Side-chain swaps in an antibody Fv modelled against the advillin headpiece

The target was the headpiece (HP) domain of rat advillin, an actin-binding protein of the villin family. Its site was a mostly helical surface where hydrophobic side chains lay among charged residues and exposed backbone groups.

Target sequence: ESGPKYYPVEVLLKSQDQELPEDVDPTKKENYLSERDFVSVFGITRGQFVSLPGWKQLQLKKEAGLF

Starting antibody Fv: VH: EVQLVESGGGLVQPGGSLRLSCAASGFILLVHKMNWVRQAPGKGLEWVGEIGGLGKGGTTHYAESVKGRFTISRDDSKNSLYLQMNSLKTEDTAVYYCARFGAIIPVGPNNKYARAPWGQGTTVTVSS VL: DIVMTQTPLSLSVTPGQPASISCKSSQSLLYEHDQYKLNWVLQKPGQSPQRLIYEASNRASGVPDRFSGSGSGTDFTLKISRVEAEDVGVYYCMQDLDLTTFGQGTKLEIK

Here is the predicted structure of the unmutated complex.
Amino acid sequence: ESGPKYYPVEVLLKSQDQELPEDVDPTKKENYLSERDFVSVFGITRGQFVSLPGWKQLQLKKEAGLF
Amino acid sequence: EVQLVESGGGLVQPGGSLRLSCAASGFILLVHKMNWVRQAPGKGLEWVGEIGGLGKGGTTHYAESVKGRFTISRDDSKNSLYLQMNSLKTEDTAVYYCARFGAIIPVGPNNKYARAPWGQGTTVTVSS
Amino acid sequence: DIVMTQTPLSLSVTPGQPASISCKSSQSLLYEHDQYKLNWVLQKPGQSPQRLIYEASNRASGVPDRFSGSGSGTDFTLKISRVEAEDVGVYYCMQDLDLTTFGQGTKLEIK
């Protein structure tokens, strides 16, 4: 999905079989967080997050329940 | 800014009940594992229990010393954590803290987002 | 339960001198990618605990660089290169690999 399309955190925490919206890529749920919610979940900005090593990005997503 | 504030402490008799609250601001409490820790007078820190983030099922775990008597819960609409304490004993007398220990994101140029908060504590006294 | 054992339990230091605190766990605290789930926490007199070190060696925000953490596996050390009067308090090691457990604490005093 191009352009910003955001969902509440509670929606993104759902699994594929628990009403996760069909247009959400479950491997990239963090892309559907507003900037405000992104910082509230991860404690850093989206720009700071994407500069982290891939393994760290994955670790943080798993710990937040978004992977 | 990230903040945790405990409340609800007080004086209670053995066998009584008390409910502690922990209000979170500056982060979304429901996605994080949250902990209760206590400190008896003159003693060290003792972990009481935890509640997992919603995406991980919200599972609770407790120290053996409180299992069956204490219950941790969360109210997502109030961004708040609770500790229900039943069948209180004199050895439960302590300052109670809520805390987030989990994944600590390295501080970038703006460190106010990376704080790992402990609350200020609320005092519970169990005495006849 | 992972048991955390600190030594010494009490430490009296002349200002400007180094201090060292040991923490041993009953089992490895290795998580992944060489991360160890070992934290150091300071509780100054009359204050709430505050985190000094996470993942064995990383300083938390605002912590002076005279504090350093090291170690791996089951053996961890906190060092203060030059103790200052404001460093007085009780230092705890804490694991968060499997539930959470604290060491007994090390009381640091100025002599």

Numbering runs sequentially along each chain rather than by an antibody scheme. Binder residues are marked heavy or light, and unmarked residues belong to the target. All structures and binding changes were computed predictions, with no measurement to confirm them.

At the start, heavy CDR-H1 lay against V9, E10, S40 and V41, and CDR-H2 reached L13, K62 and E63. CDR-H3 covered V39, F42, G43, I44, L60 and E63, while the light chain met W55, K56 and Q59. Each trial was built on and compared with the best design so far, called the current lead.

1. Heavy I28L, in CDR-H1, left the modelled interaction about as strong as before. Leucine rested on V9 and S40, as its isomer isoleucine had, and its backbone formed a hydrogen bond with that of S40. The extra bond brought no clear benefit, so the starting design remained the current lead.

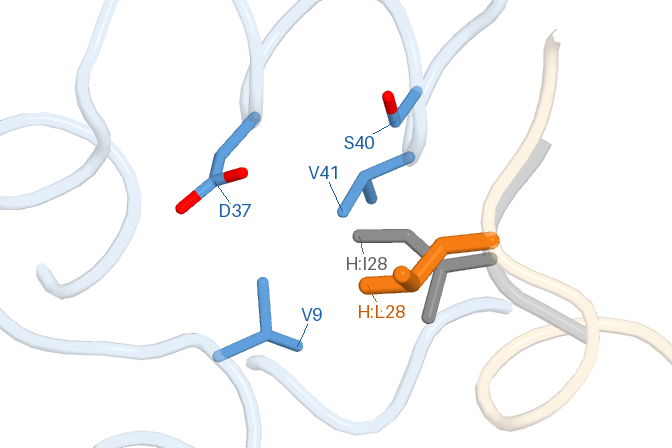
Heavy I28L is shown with the old side chain gray, the new one orange, and target V9, D37, S40 and V41 blue. Each close-up shows one of several predicted models, with close polar atoms joined by dashes; some don't hold up in repeat predictions, and the text doesn't count them.

2. Heavy K56H/Y113F had a slightly positive predicted effect. In CDR-H2, histidine kept lysine's contact with E63 and its hydrogen bond to the K62 backbone, and added another to the E63 backbone. In CDR-H3, phenylalanine stayed on G43 but traded V39 for F42, a plausible partner for a ring without a hydroxyl. Either swap could have been responsible, and both were carried forward.

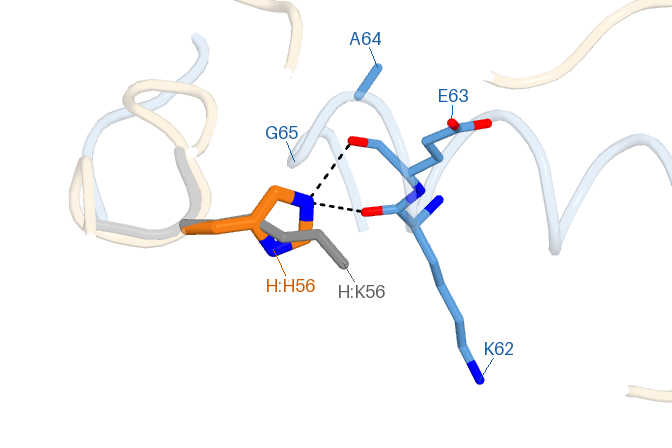
Heavy K56H appears beside target K62, E63, A64 and G65.

3. With heavy N111L and light H33L together, the modelled interaction got far weaker. The CDR-H3 leucine retained I44 and reached Q48, but the CDR-L1 leucine lost the contact histidine had made with W55, and the binder shifted on the target. Losing a flat ring against tryptophan may have mattered, although the swaps were not separated. Neither was kept.

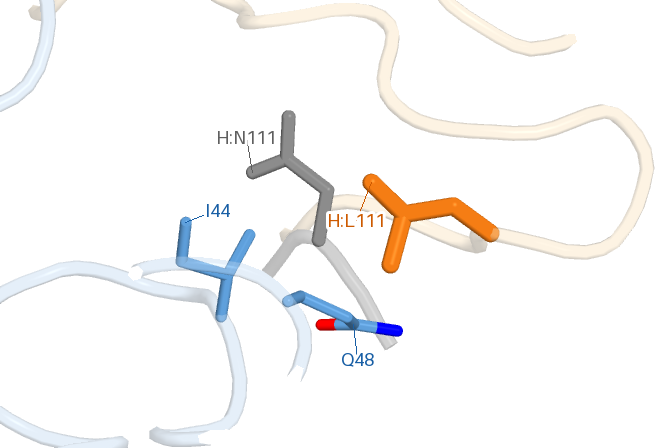
Heavy N111L is seen near target I44 and Q48, with the old binder superimposed on the new pose.

4. Heavy H56Q was computed to be probably unfavorable. Glutamine still bonded to the E63 backbone, but no longer bonded to K62 or lay against E63. This suggested that the histidine ring supplied a combination of shape and hydrogen bonding that the flexible amide did not match. Histidine stayed.

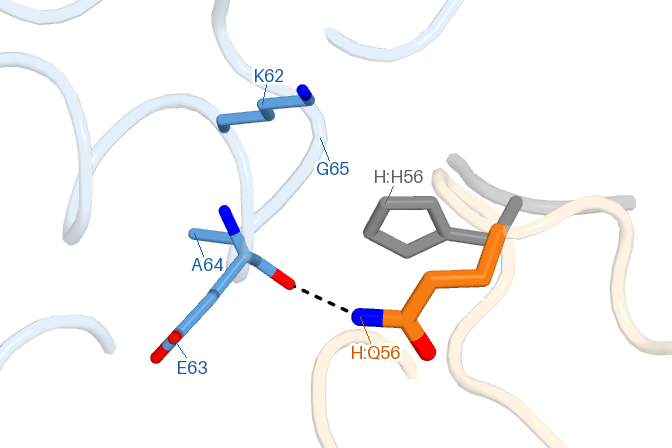
Target K62, E63, A64 and G65 are drawn around heavy H56Q.

5. The predicted effect of heavy H32Y with light H33Y was strongly negative. In the current lead, heavy H32 touched V41 and bonded to the S40 backbone, whereas tyrosine made only a bond to the V41 backbone. Light Y33 still met W55, but heavy K112 lost its backbone bond to G43. The larger rings may have disturbed how the loops sat, though neither could be blamed alone. Both were discarded.

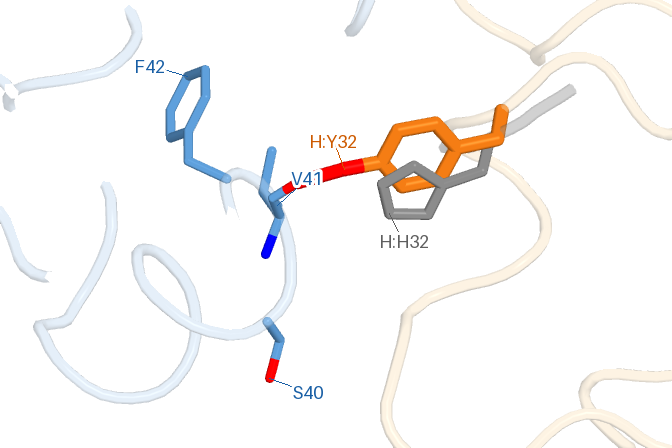
Heavy H32Y is shown with target S40, V41 and F42.

6. Heavy I105L, in CDR-H3, was computed to be roughly neutral. Leucine kept I44 and L60 and added F42 and G43, while heavy N111 and heavy K112 lost contacts farther along the loop. The gains and losses may have cancelled, and the current lead stood.

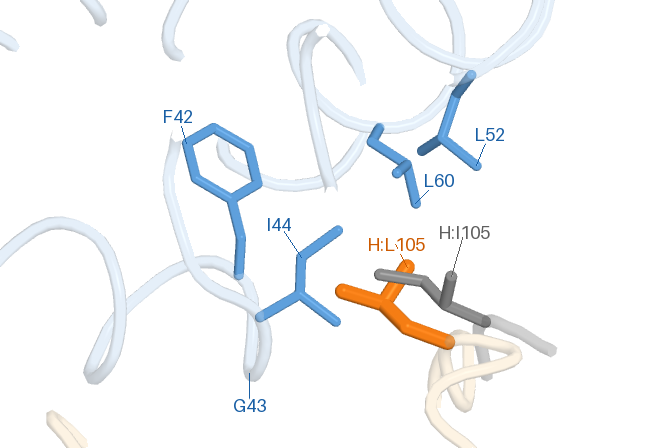
Heavy I105L appears among target F42, G43, I44, L52 and L60.

7. Heavy I104F/G108S, both in CDR-H3, probably made the modelled interaction weaker. Isoleucine had only grazed target K56, whereas phenylalanine lay against L52, K56 and L60. Serine, like glycine, found no lasting partner. Contacts with E63, I44 and V39 were lost elsewhere, perhaps outweighing the new packing, and the pair was dropped.

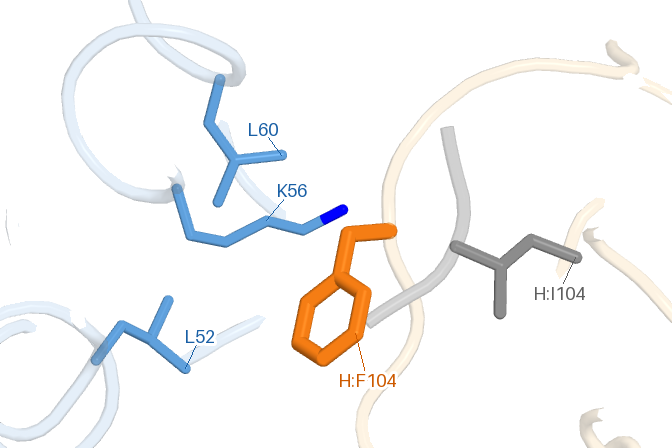
Heavy I104F is drawn with target L52, K56 and L60.

8. Heavy P109D/F113H had little predicted effect. Aspartate lost the backbone hydrogen bond that proline had made to Q48, and histidine gave up phenylalanine's contacts with F42 and G43. Other CDR-H3 residues may have compensated, since heavy I104 reached I44 and L60 and heavy P106 reached G43. Neither swap was adopted.

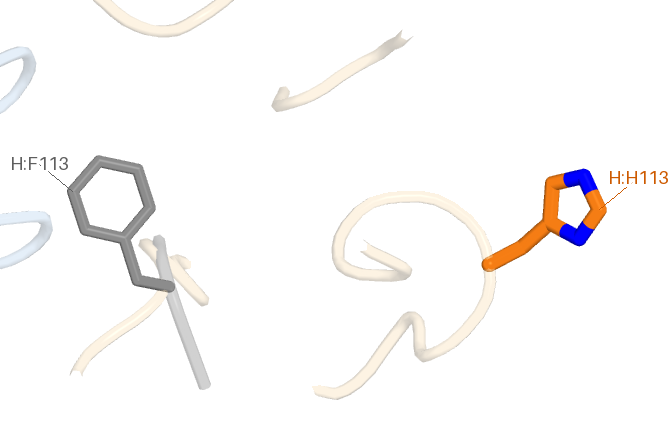
Heavy F113H is shown with the old binder overlaid on the new pose and no target residue near enough to draw.

9. Heavy A103F made the modelled interaction stronger. Alanine at this CDR-H3 position had offered only a backbone hydrogen bond to E63. Phenylalanine preserved it and settled against F42, L60, E63 and A64, probably covering nonpolar surface that a methyl group could not reach. The swap joined the current lead, despite the loss of the salt bridge between light E55 and target K56.

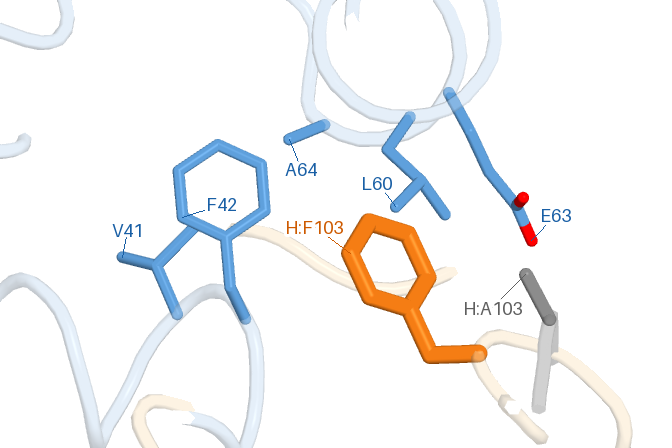
Target V41, F42, L60, E63 and A64 are shown around heavy A103F.

10. Heavy K112I was computed to be slightly favorable. Isoleucine made the same contacts as lysine, touching V39 and G43 and bonding backbone to backbone with G43, so these did not explain the gain. Shedding a charged, flexible side chain may have helped. CDR-H1 also gained bonds to S40, while heavy F103 slipped off F42 and A64. The swap was carried forward.

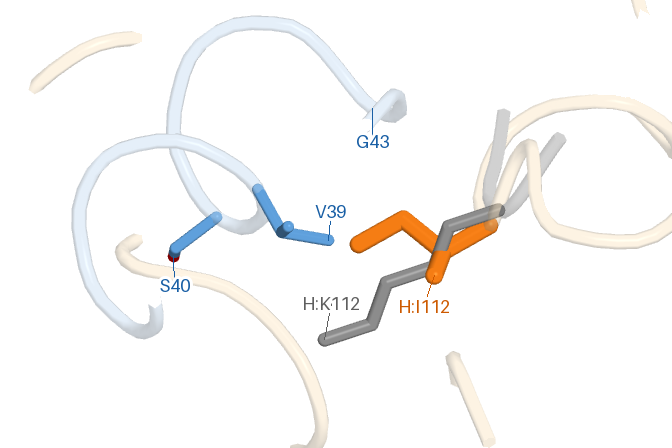
Heavy K112I appears next to target V39, S40 and G43.

11. For heavy G102K, the predicted effect was negative. Glycine in CDR-H3 had scarcely reached E63, whereas lysine lay against it and formed a salt bridge. Such a pair must repay the cost of stripping water from both charges, and replacing glycine can also strain a loop. Either cost, or the contacts lost at V9, E10 and S40, could have explained the result. Glycine was retained.

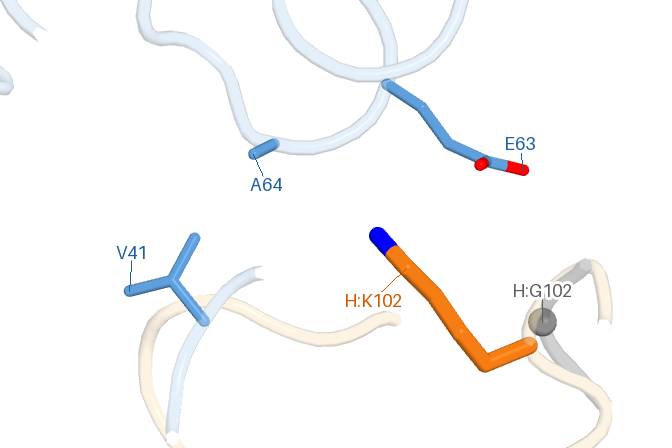
Heavy G102K is drawn beside target V41, E63 and A64.

12. Heavy N110D left the modelled interaction essentially unchanged. Both asparagine and aspartate merely brushed G43 and Q48, so the added charge in CDR-H3 presumably had little to act on. Light Y31 gained a hydrogen bond to E63, while the light E55 salt bridge, present again in the current lead, was lost. The swap was not kept.

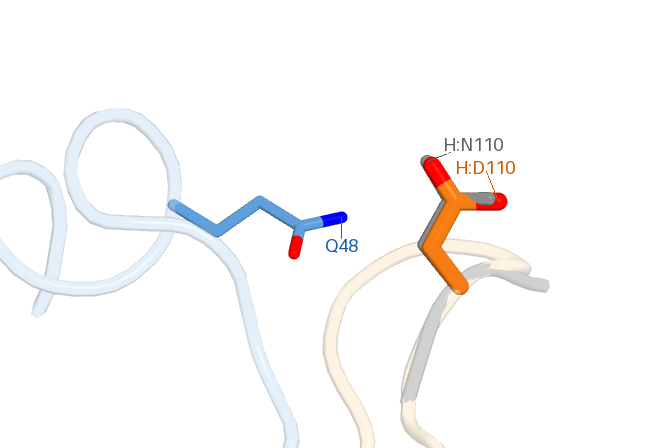
Heavy N110D is shown near target Q48.

13. Heavy I105V/I112L came out about neutral in the prediction. The smaller valine still reached I44, L52 and L60, and leucine reproduced the contacts with V39 and G43, including the backbone bond. Both positions appeared to tolerate modest changes in aliphatic shape, and the current lead kept its isoleucines.

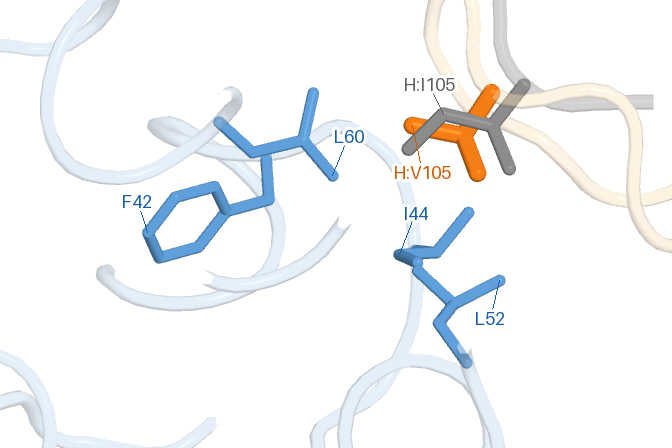
Heavy I105V appears with target F42, I44, L52 and L60.

14. Heavy I112T had no clear predicted effect. Threonine gave up the packing against V39 and G43, but kept the bond between backbones and added a side-chain hydrogen bond to the G43 backbone. A hydrophobic side chain therefore seemed dispensable here, at least when a polar contact replaced it. Isoleucine remained.

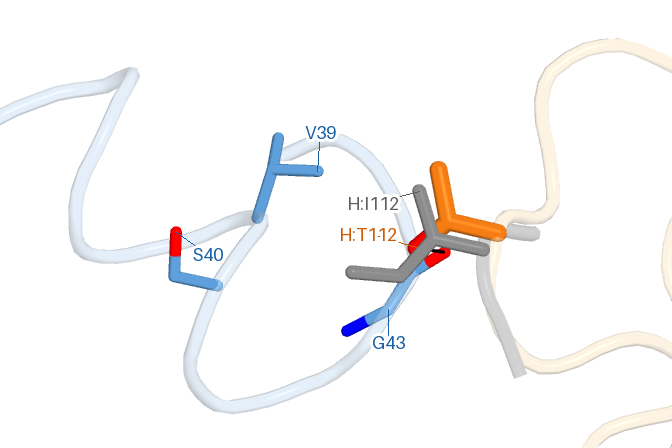
Target V39, S40 and G43 are drawn beside heavy I112T.

15. Light E32N, in CDR-L1, was computed to be neither favorable nor unfavorable. Asparagine hydrogen-bonded to Q59 as glutamate had, suggesting that this neutral partner did not require a charge opposite it. The current lead was unchanged.

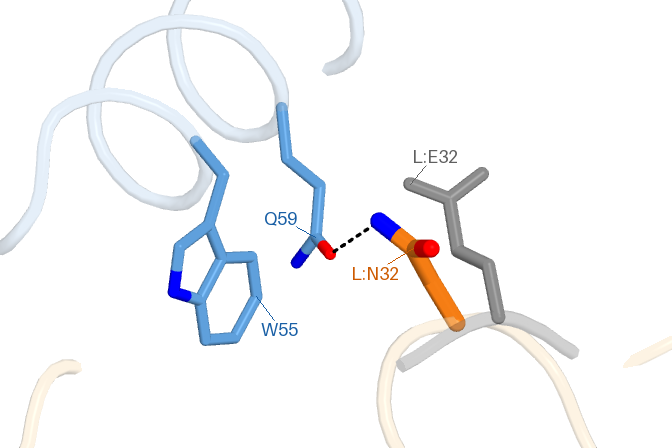
Light E32N is shown with target W55 and Q59.

16. With heavy I28Y, the modelled interaction stayed about level. Tyrosine preserved the contacts with V9, D37 and S40 and the backbone bond to S40, and added a hydrogen bond to D37. That bond may simply have replaced one to water. The swap was set aside.

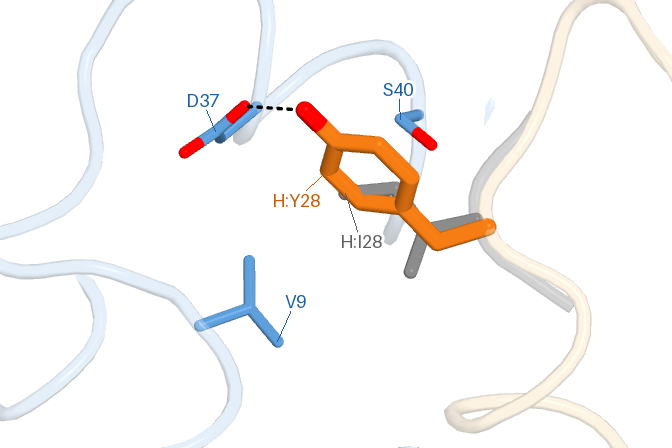
Heavy I28Y appears alongside target V9, D37 and S40.

17. Heavy I28F made little difference to predicted binding. Phenylalanine covered V9, D37 and S40 and extended to V41, but the backbone bond to S40 disappeared. As with leucine and tyrosine, the position seemed to accept another bulky side chain without rewarding it, so isoleucine stayed.

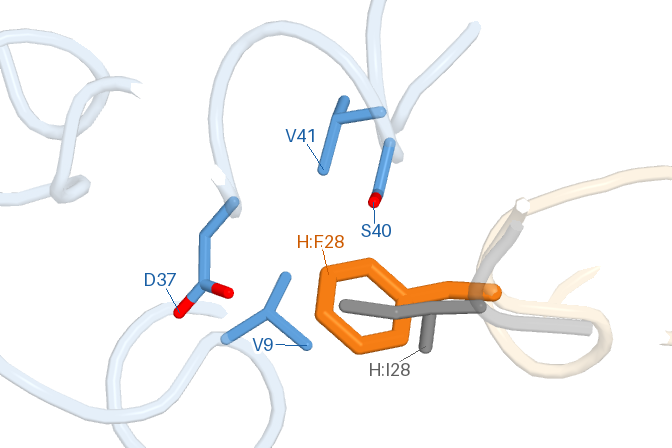
Heavy I28F is drawn with target V9, D37, S40 and V41.

The best design overall was the one from trial 10, carrying heavy K56H/A103F/K112I/Y113F and an unaltered light chain. Its modelled interaction was far stronger than that of the starting design, although confidence in the predicted interface was only moderate.

Final design: VH: EVQLVESGGGLVQPGGSLRLSCAASGFILLVHKMNWVRQAPGKGLEWVGEIGGLGHGGTTHYAESVKGRFTISRDDSKNSLYLQMNSLKTEDTAVYYCARFGFIIPVGPNNIFARAPWGQGTTVTVSS VL: DIVMTQTPLSLSVTPGQPASISCKSSQSLLYEHDQYKLNWVLQKPGQSPQRLIYEASNRASGVPDRFSGSGSGTDFTLKISRVEAEDVGVYYCMQDLDLTTFGQGTKLEIK

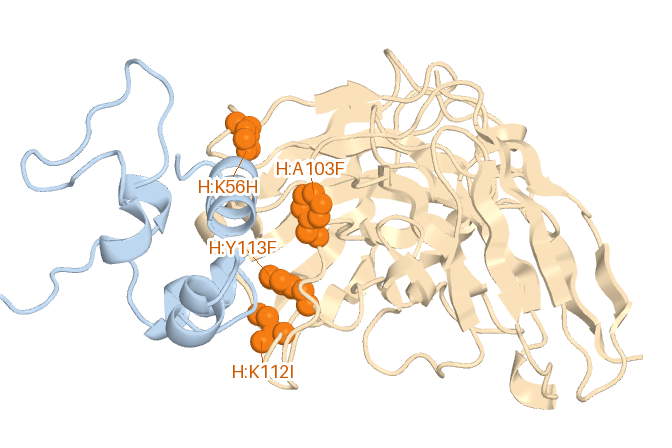
The whole final complex is shown with the target pale blue, the binder pale orange, and side chains that differ from the start as orange spheres.

The predictions favored a CDR-H3 that laid nonpolar side chains across the target's hydrophobic patch. The clearest gain from a single swap came from phenylalanine at heavy 103, which ended up against Q59 and E63. Heavy 105 covered I44, L52 and L60, with isoleucine, leucine or valine all acceptable at that position. Heavy 112 bonded to the G43 backbone and did slightly better with isoleucine than lysine, with leucine and threonine comparable to isoleucine. Heavy F113 met F42 and G43, but was not shown to be essential.

Around that center, the models favored histidines at heavy 32 and heavy 56, bonding to exposed target backbone near S40 and at K62 and E63. Heavy 28 accepted aliphatic or aromatic bulk. Light H33 and light Q35 rested on W55, and light 32 could bond to Q59 through either an acid or an amide.

The predictions argued against lysine at heavy 102, and probably against glutamine at heavy 56 and the heavy I104F/G108S pair. Both of the largest setbacks replaced light H33, which made it prudent to preserve, although each also included a heavy-chain swap. An added salt bridge, hydrogen bond or ring contact did not by itself ensure stronger predicted binding, and had to be weighed against changes across the rest of the interface.